The starting design is an antibody Fv that sits mainly against a helix of a putative Iroquois-class homeobox protein, IRX, from Ixodes scapularis.

Target: KRHERTTNTLKAWLYEHRKNPYPTKGEKIMLAIITKMTLTQVSTWFANARRRLKKENKMTWEPRNK

Starting design: VH: QVQLVQSGAEVKKPGSSVKVSCKASGGSIGNLLISWVRQAPGQGLEWMGWIIRNFGAENYAQKFQGRVIITADESSNTAYMELNSLKSEDTAVYYCAKISFRYYIRRNRLDWIGTNIWGQGTMVTVSS VL: DIVLTQTPLSLPVSLGDQASISCRSSQSLLHSNGNTYLHWYLQKPGQSPKLLIYKVSNRASGVPDRFSGSGSGTDFTLKISRVEAEDLGVYFCSQEYIGTPFTFGAGTKLELK

Backbone model:
């Protein structure tokens, strides 16, 4: 139930930002609060999700500027 | 209704350390975004850092990096700011404050309210 | 760090006057999420700061409607339509985006002529 909502929030963000799927520190903190996850958990989630998405979509991503 | 009550005034010698406490009521300290701001006599506000313990997140102003340690203890429901290697220019009133936000579940959005709850301040005087 | 410049630093008024305080940032405060985390505080002597306006134009709870905020990008204004005695004190603008260091303006002292 909670896990399902948190996963949907992170997936929606990833899809919306699929051209540059690298949340900034501020974005990760906000997502952590929304999903009730730690900052480390959010970071790990995105690292894993980007790997899966890269394998499936074969798209090239570039890091966001600071 | 979150309220923040700080420890009493302190007089310190240069080179020493101070640890100011900030006890919360009406909420769990680990879930609160607690910011520390200081104000030297007759001067403006200077941000030092914030913490939100249960989310594993913190941020420090570069000026204080290496000298300030901000922590929160859920068992006592208290946040702390420790400032080391004190100098006379560290003489100031130190405030803890809560940054507030509202989560809108249906919109899946975070709305930011700002720093709306402040402790009463703790005067720290550094003199030789 | 983002520098916030307030003008004027001192604003003498008579009760009933309209007052206007400016805050200018060294860079745009418009974030990619569409928000601008520019806030205004009032600090009376011997008291903690009190939030007046958050995110440019939203009044905090209990703040009278004679206070209004406006602006975008780098230029922001706080207005008081009719100054009352309880409005005297020092006004600070702040930018408080959680992903970067918070900064404050130097303050504007609203005082009687």
């Amino acid at each position: 139930k909670r896990h399902e909502r948190t996963t949907n929030t992170l997936k929606a963000w990833l899809y919306e930002h699929r051209k540059n799927p690298y949340p900034t520190k501020g974005e990760k903190i906000m997502l952590a609060i929304i999903t009730k996850m730690t900052l480390t958990q959010v970071s790990t989630w995105f690292a894993n999700a980007r790997r899966r998405l890269k394998k499936e979509n074969k798209m090239t991503w570039e890091p966001r500027n600071k | 209704q979150v309220q923040l009550v700080q420890s009493g005034a302190e007089v310190k010698k240069p080179g020493s350390s101070v640890k100011v406490s900030c006890k919360a009521s009406g909420g769990s300290i680990g879930n609160l975004l607690i910011s520390w701001v200081r104000q030297a006599p007759g001067q403006g506000l200077e941000w030092m850092g914030w913490i939100i313990r249960n989310f594993g997140a913190e941020n420090y102003a570069q000026k204080f990096q290496g000298r300030v340690i901000i922590t929160a203890d859920e068992s006592s429901n208290t946040a702390y700011m420790e400032l080391n290697s004190l100098k006379s220019e560290d003489t100031a009133v130190y405030y803890c404050a809560k940054i507030s936000f509202r989560y809108y579940i249906r919109r899946n959005r975070l709305d930011w309210i700002g720093t709306n709850i402040w402790g009463q301040g703790t005067m720290v005087t550094v003199s030789s | 760090d983002i520098v916030l410049t307030q003008t004027p630093l001192s604003l003498p008024v008579s009760l009933g006057d309209q007052a206007s305080i400016s805050c200018r940032s060294s860079q745009s405060l418009l974030h990619s999420n569409g928000n601008t985390y520019l806030h205004w505080y009032l600090q009376k002597p011997g008291q903690s700061p009190k939030l007046l306006i958050y995110k440019v134009s939203n009044r905090a709870s209990g703040v009278p409607d004679r206070f209004s905020g406006s602006g975008s990008g780098t230029d922001f204004t706080l207005k008081i339509s009719r100054v009352e005695a309880e409005d005297l004190g020092v006004y600070f603008c702040s930018q408080e985006y959680i992903g970067t260091p918070f900064t404050f303006g130097a303050g504007t002292k609203l005082e009687l002529k």

Binder residues are marked HC (heavy chain) or LC (light chain) and numbered sequentially along each chain; unmarked residues are the target's. Loops from both chains gather around nonpolar Ile29, Met30, Ile33 and Ile34, with hydrogen bonds to Thr9 and Leu39. All structures and binding outcomes here are computed predictions, not measurements.

## Step 1

HC Asn108 to Ser changes a hydrogen-bond partner of Thr9, and LC Tyr97 to Ser removes a ring lying against Gly26 and Met30. Is this predicted to improve on the start?

Prediction: No, it is a setback, and the start remains the current lead. No reliable pose emerges, but the serines may be too short to keep those contacts.

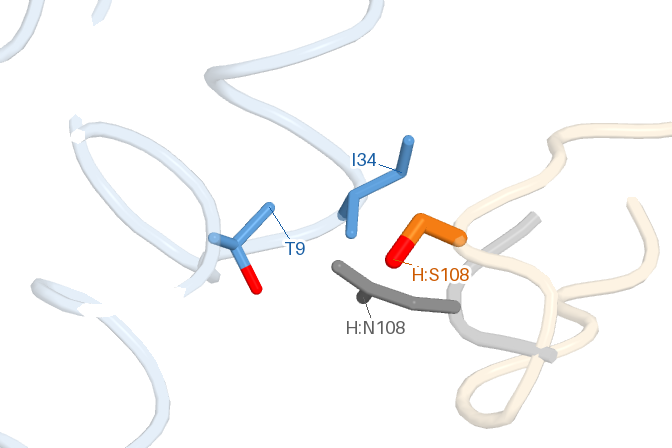
HC Asn108 to Ser near Thr9 and Ile34, with the old side chain gray, the new one orange and target residues blue. Dashes in these pictures mark polar contacts in a single prediction; a bond that most other predictions lack is treated as absent in the text.

## Step 2

HC Tyr103 to Phe alters a contact with Ile34, and LC Ser32 to Trp enlarges a residue grazing Glu27. Is the pair affinity-enhancing, affinity-reducing or neutral?

Prediction: Affinity-reducing. The geometry is uncertain, and either the lost hydroxyl or the added bulk could be responsible.

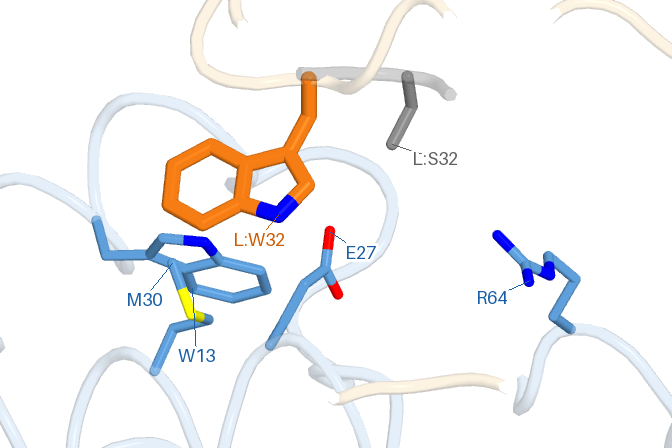
LC Ser32 to Trp, with Trp13, Glu27 and Met30.

## Step 3

HC Trp50 to Gly removes a ring from Ile29, and LC Tyr97 to Asn removes another from Gly26 and Met30. Should they go into affinity maturation?

Prediction: No, they seem to undermine binding severely. The binder cannot be placed reliably, plausibly because so much packing surface is gone.

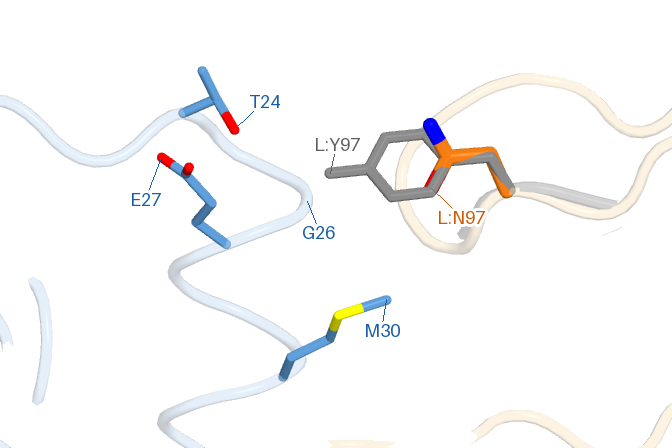
LC Tyr97 to Asn, laid onto the earlier design's pose near Gly26 and Met30.

## Step 4

LC Tyr97 to His changes the ring on Gly26 and Met30, while LC Gly99 to Leu adds a side chain where Gly26 is just within reach. Does binding strengthen?

Prediction: No, it gets much weaker. The pose is unresolved, though histidine may be too polar, or leucine may crowd the helix.

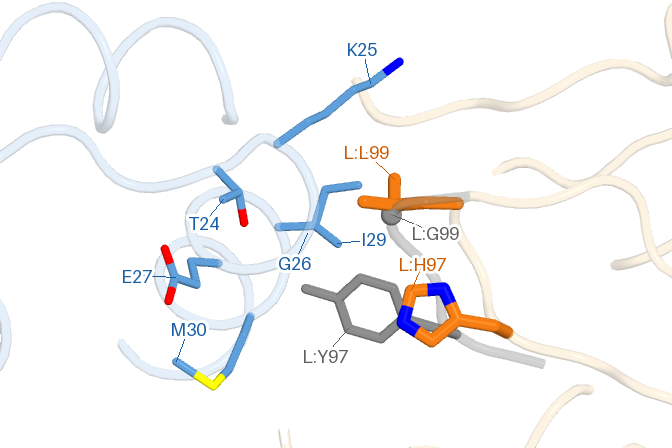
LC Tyr97 to His and LC Gly99 to Leu, with Gly26 and Met30.

## Step 5

HC Glu58 to Leu removes a charge skimming Lys25, and HC Asn108 to Asp makes Thr9's partner acidic. In which direction do they push binding?

Prediction: Downward, with no dependable pose. Aspartate lacks asparagine's side-chain hydrogen-bond donor, and an attraction to Lys25 may also be lost.

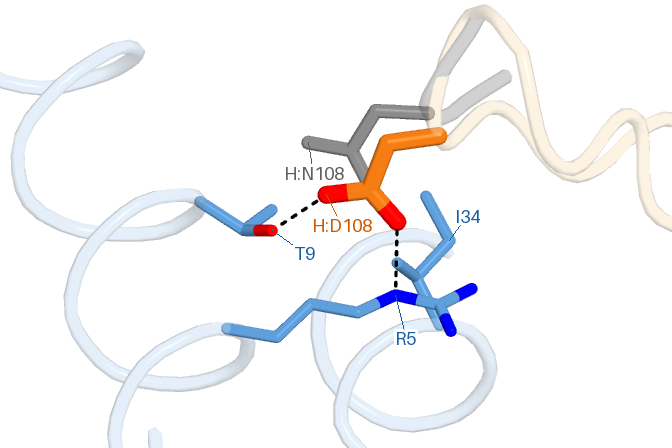
HC Asn108 to Asp, with Arg5, Thr9 and Ile34.

## Step 6

HC Asn108 to Arg replaces Thr9's partner, and HC Leu110 to Pro replaces a side chain spanning Met30, Ile33 and Ile34. Is this expected to beat the current lead?

Prediction: No, it falls behind. The contacts are uncertain, but proline could distort the loop and arginine may fit poorly at Thr9.

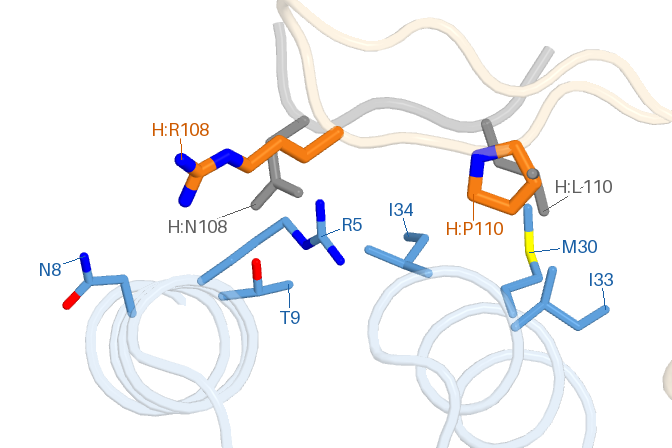
HC Leu110 to Pro and HC Asn108 to Arg, with Thr9, Met30, Ile33 and Ile34.

## Step 7

LC Ile98, resting on Gly26, Ile29 and Met30, goes to Glu, and LC Gly99, brushing Gly26, goes to Leu. How should their effect on affinity be classed?

Prediction: Affinity-reducing. No clear arrangement emerges; burying a charge against nonpolar residues is one likely cost, and crowding is another.

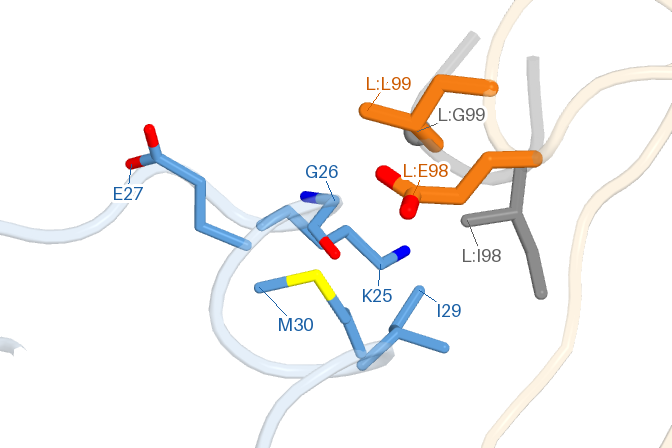
LC Ile98 to Glu and LC Gly99 to Leu, with Gly26, Ile29 and Met30.

## Step 8

HC Ile52 to Leu reshapes a marginal contact with Ile33, and HC Leu110 to Lys changes the residue covering Met30, Ile33 and Ile34. Are these mutations worth keeping?

Prediction: No, they seem to impair binding. Lysine's charge probably suits this greasy patch poorly, though there is no trustworthy pose to check.

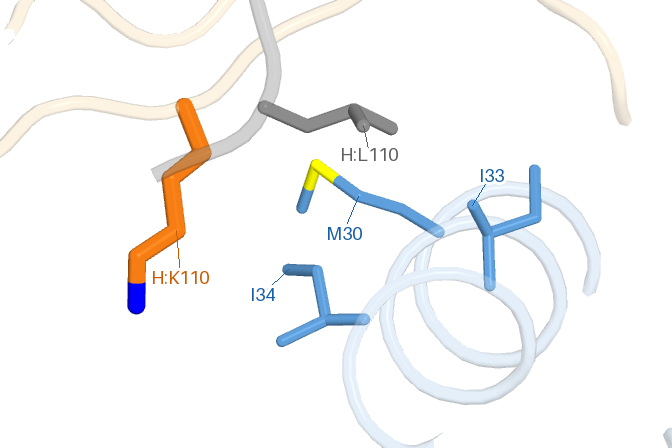
HC Leu110 to Lys, with Met30, Ile33 and Ile34.

## Step 9

LC Ser32 to Leu and LC Gly99 to Ser enlarge residues that only graze Glu27 and Gly26, respectively. Do they tighten binding?

Prediction: No, it weakens greatly, and the pose is in doubt. Such faint contacts do not explain the drop, although the loop may need glycine's backbone freedom.

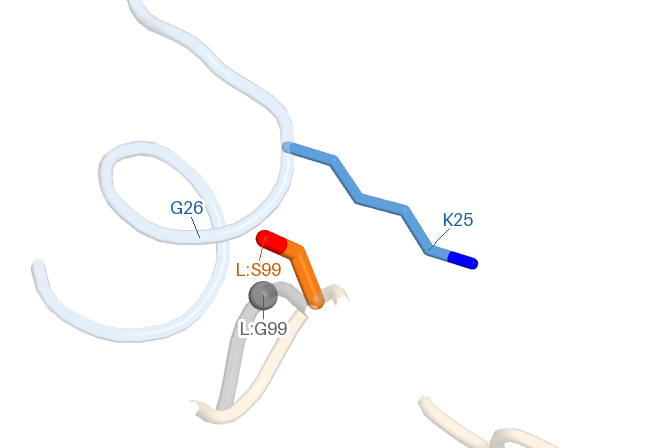
LC Gly99 to Ser, with Lys25 and Gly26.

## Step 10

HC Ala57 to Val enlarges a residue just touching Ile29 and Leu39, and HC Phe101 to Leu removes a ring from Ile33. Which way does binding move?

Prediction: Downward. The placement is unsettled, but valine may be cramped, or leucine may cover Ile33 less well.

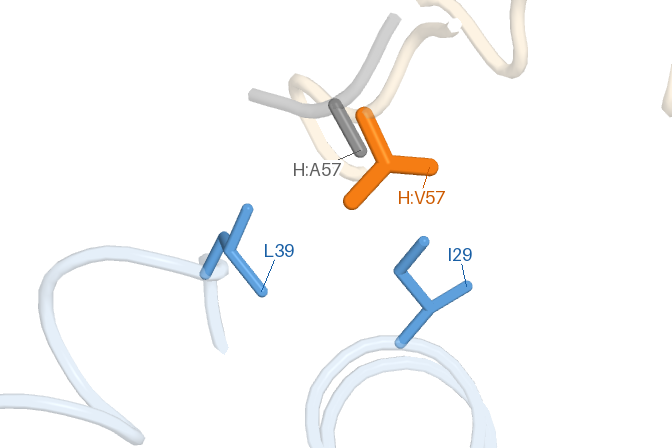
HC Ala57 to Val, with Ile29 and Leu39.

## Step 11

HC Phe55 to Ile changes a residue that lies against Ala32, Ile33 and Lys36 and shares a backbone hydrogen bond with Leu39. HC Arg109 to Tyr changes one with no lasting target contact. Is an improvement expected?

Prediction: Yes, and the variant becomes the current lead. HC Ile55 meets Ala32 and Met37 and keeps the backbone bond, while HC Tyr109 also makes no lasting contact. Isoleucine may fit the helix end better, but an indirect effect of the tyrosine is possible too.

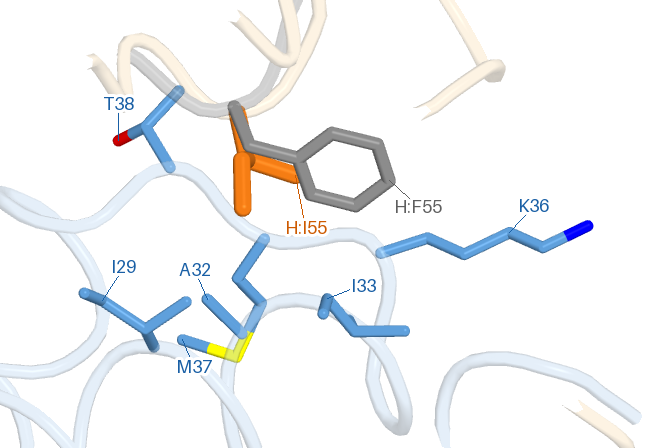
HC Phe55 to Ile, with Ala32, Ile33, Lys36 and Met37.

## Step 12

HC Leu110 to Tyr enlarges the residue on Met30, Ile33 and Ile34, and LC Tyr97 to Trp enlarges the one on Gly26 and Met30. Do they enhance affinity, reduce it or leave it alone?

Prediction: They reduce it. LC Trp97 keeps both contacts, but HC Tyr110 holds only Ile33 and Ile34, and LC Tyr37 also loses its packing against Met30. The larger side chains probably disturb the fit around that methionine.

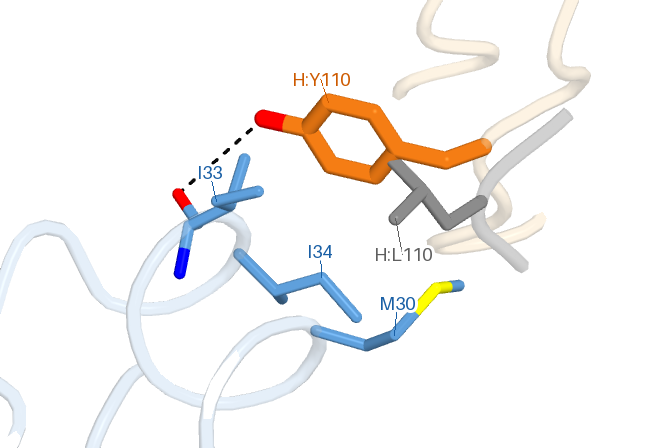
HC Leu110 to Tyr, with Met30, Ile33 and Ile34.

## Step 13

HC Trp50 to Leu shrinks the residue on Ile29, and HC Ile55 to His changes the one touching Ala32 and Met37 and bonded to Leu39's backbone. Should they go forward?

Prediction: No, binding seems to suffer badly, leaving no credible pose. Both variants lacking HC Trp50 fall steeply, suggesting its broad ring matters, though neither isolates it.

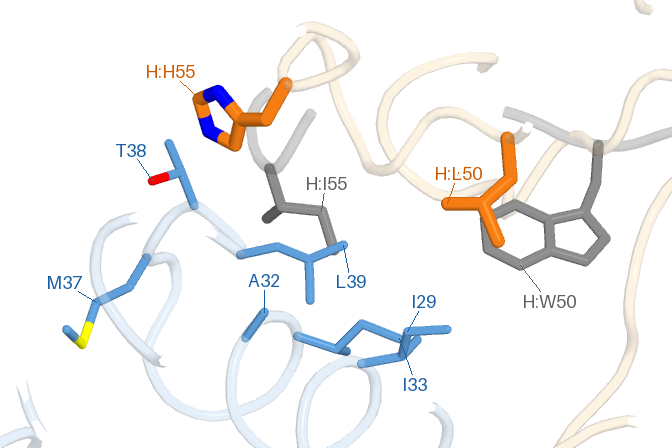
HC Ile55 to His and HC Trp50 to Leu, with Ile29, Ala32 and Met37.

## Step 14

HC Gly56 to Glu adds a side chain at a slight contact with Leu39, and HC Tyr103 to Val trims a residue now resting on Arg5 and Ile34. Does this strengthen binding?

Prediction: Yes, and both mutations join the current lead. HC Glu56 lies against Thr38, while HC Val103 keeps only Ile34. The added contact may help, and a small nonpolar side chain appears sufficient at Ile34.

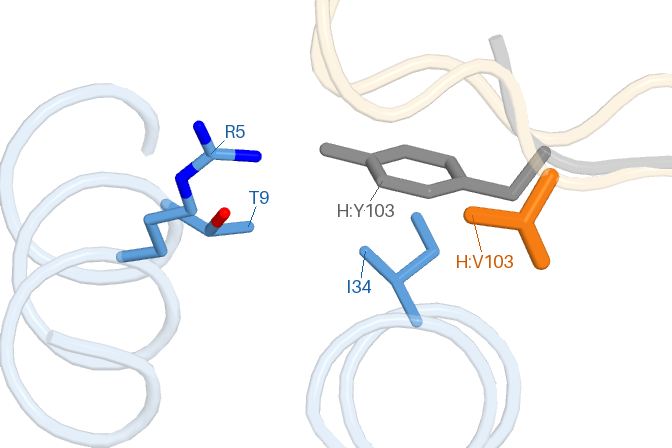
HC Tyr103 to Val, with Arg5, Thr9 and Ile34.

## Step 15

HC Ile99 to Tyr changes a residue without persistent target contact, and HC Trp112 to Phe shrinks a ring on Met30. Where do they push binding?

Prediction: Upward, so both are carried forward. HC Phe112 stays on Met30, HC Tyr99 gains no steady contact, and LC Tyr37 loosens from Met30. These contacts do not explain the gain.

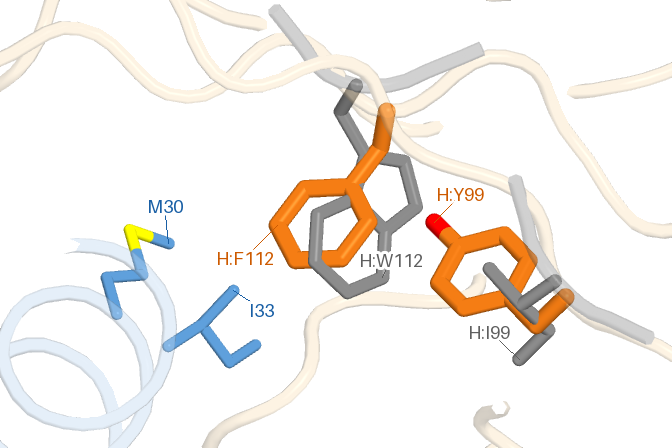
HC Trp112 to Phe and HC Ile99 to Tyr, with Met30 and Ile33.

## Step 16

LC Tyr37 to Thr shortens a residue now just brushing Met30, and LC Ile98 to Asn changes one seated on Ile29 and Met30. Is this predicted to surpass the current lead?

Prediction: No, it is a large setback. LC Thr37 loses touch, LC Asn98 only skims Gly26, Ile29 and Met30, and HC Phe112 and LC Tyr97 no longer pack against Met30. The residues in this nonpolar cluster seem to support one another.

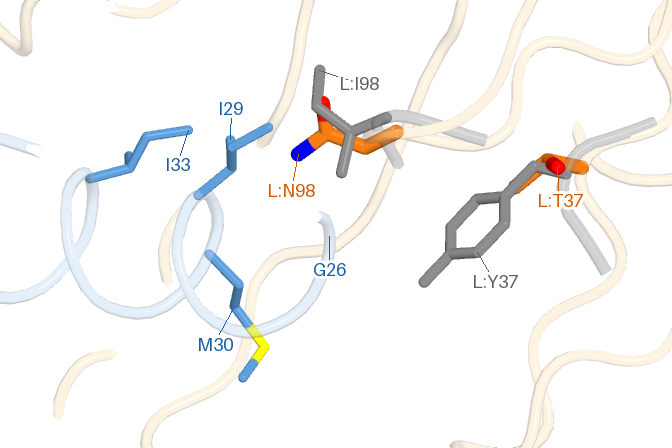
LC Ile98 to Asn and LC Tyr37 to Thr, with Gly26, Ile29 and Met30.

## Step 17

LC Ser32 to Arg and LC Asn33 to Ser alter glancing contacts with Glu27 and Met30, respectively. Is the pair affinity-enhancing, affinity-reducing or neutral?

Prediction: About neutral, so the current lead stands. LC Arg32 forms a salt bridge with Glu27, while LC Ser33 has no stable contact. The cost of pulling the charges from water may offset the bridge.

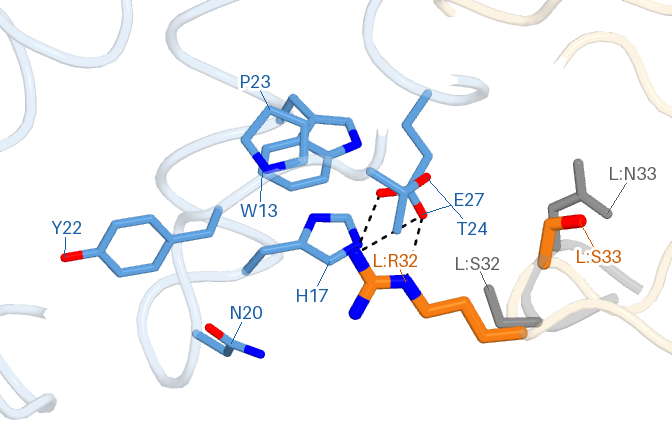
LC Ser32 to Arg and LC Asn33 to Ser, with Trp13, Tyr22 and Glu27.

## The resulting design

The best design comes from step 15 and is predicted to bind far better than the start. Its mutations are all on HC: Phe55 to Ile, Gly56 to Glu, Ile99 to Tyr, Tyr103 to Val, Arg109 to Tyr and Trp112 to Phe.

Final design: VH: QVQLVQSGAEVKKPGSSVKVSCKASGGSIGNLLISWVRQAPGQGLEWMGWIIRNIEAENYAQKFQGRVIITADESSNTAYMELNSLKSEDTAVYYCAKYSFRVYIRRNYLDFIGTNIWGQGTMVTVSS VL: DIVLTQTPLSLPVSLGDQASISCRSSQSLLHSNGNTYLHWYLQKPGQSPKLLIYKVSNRASGVPDRFSGSGSGTDFTLKISRVEAEDLGVYFCSQEYIGTPFTFGAGTKLELK

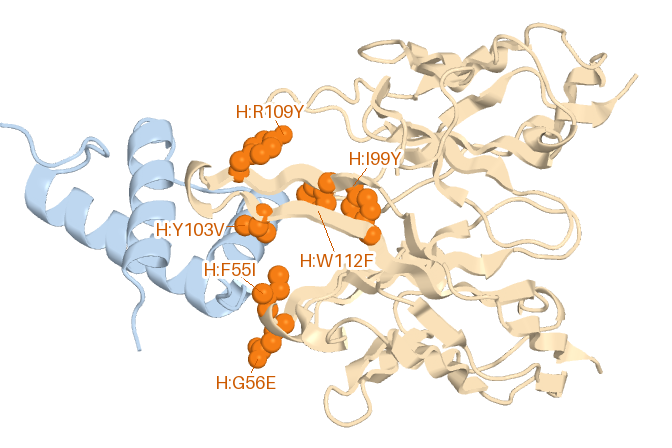
The whole final complex, with the target pale blue, the binder pale orange and side chains that differ from the start as orange spheres.

The predictions favor a close nonpolar fit along the target helix. Aromatic HC Trp50 and aliphatic LC Ile98 cover Ile29, while HC Leu110, HC Phe112, LC Tyr97 and LC Ile98 surround Met30. HC Ile52 and HC Phe101 meet Ile33, HC Val103 meets Ile34, and HC Leu110 spans both. At the edges, they favor the amide of HC Asn108 at Thr9, branched HC Ile55 with its backbone bond to Leu39, and HC Glu56 reaching Thr38.

Since every mutation comes paired, single-position lessons remain inferences. The predictions argue against putting charged or polar side chains on the nonpolar patch, shrinking HC Trp50, enlarging LC Gly99, or replacing HC Asn108, HC Leu110 or LC Tyr97.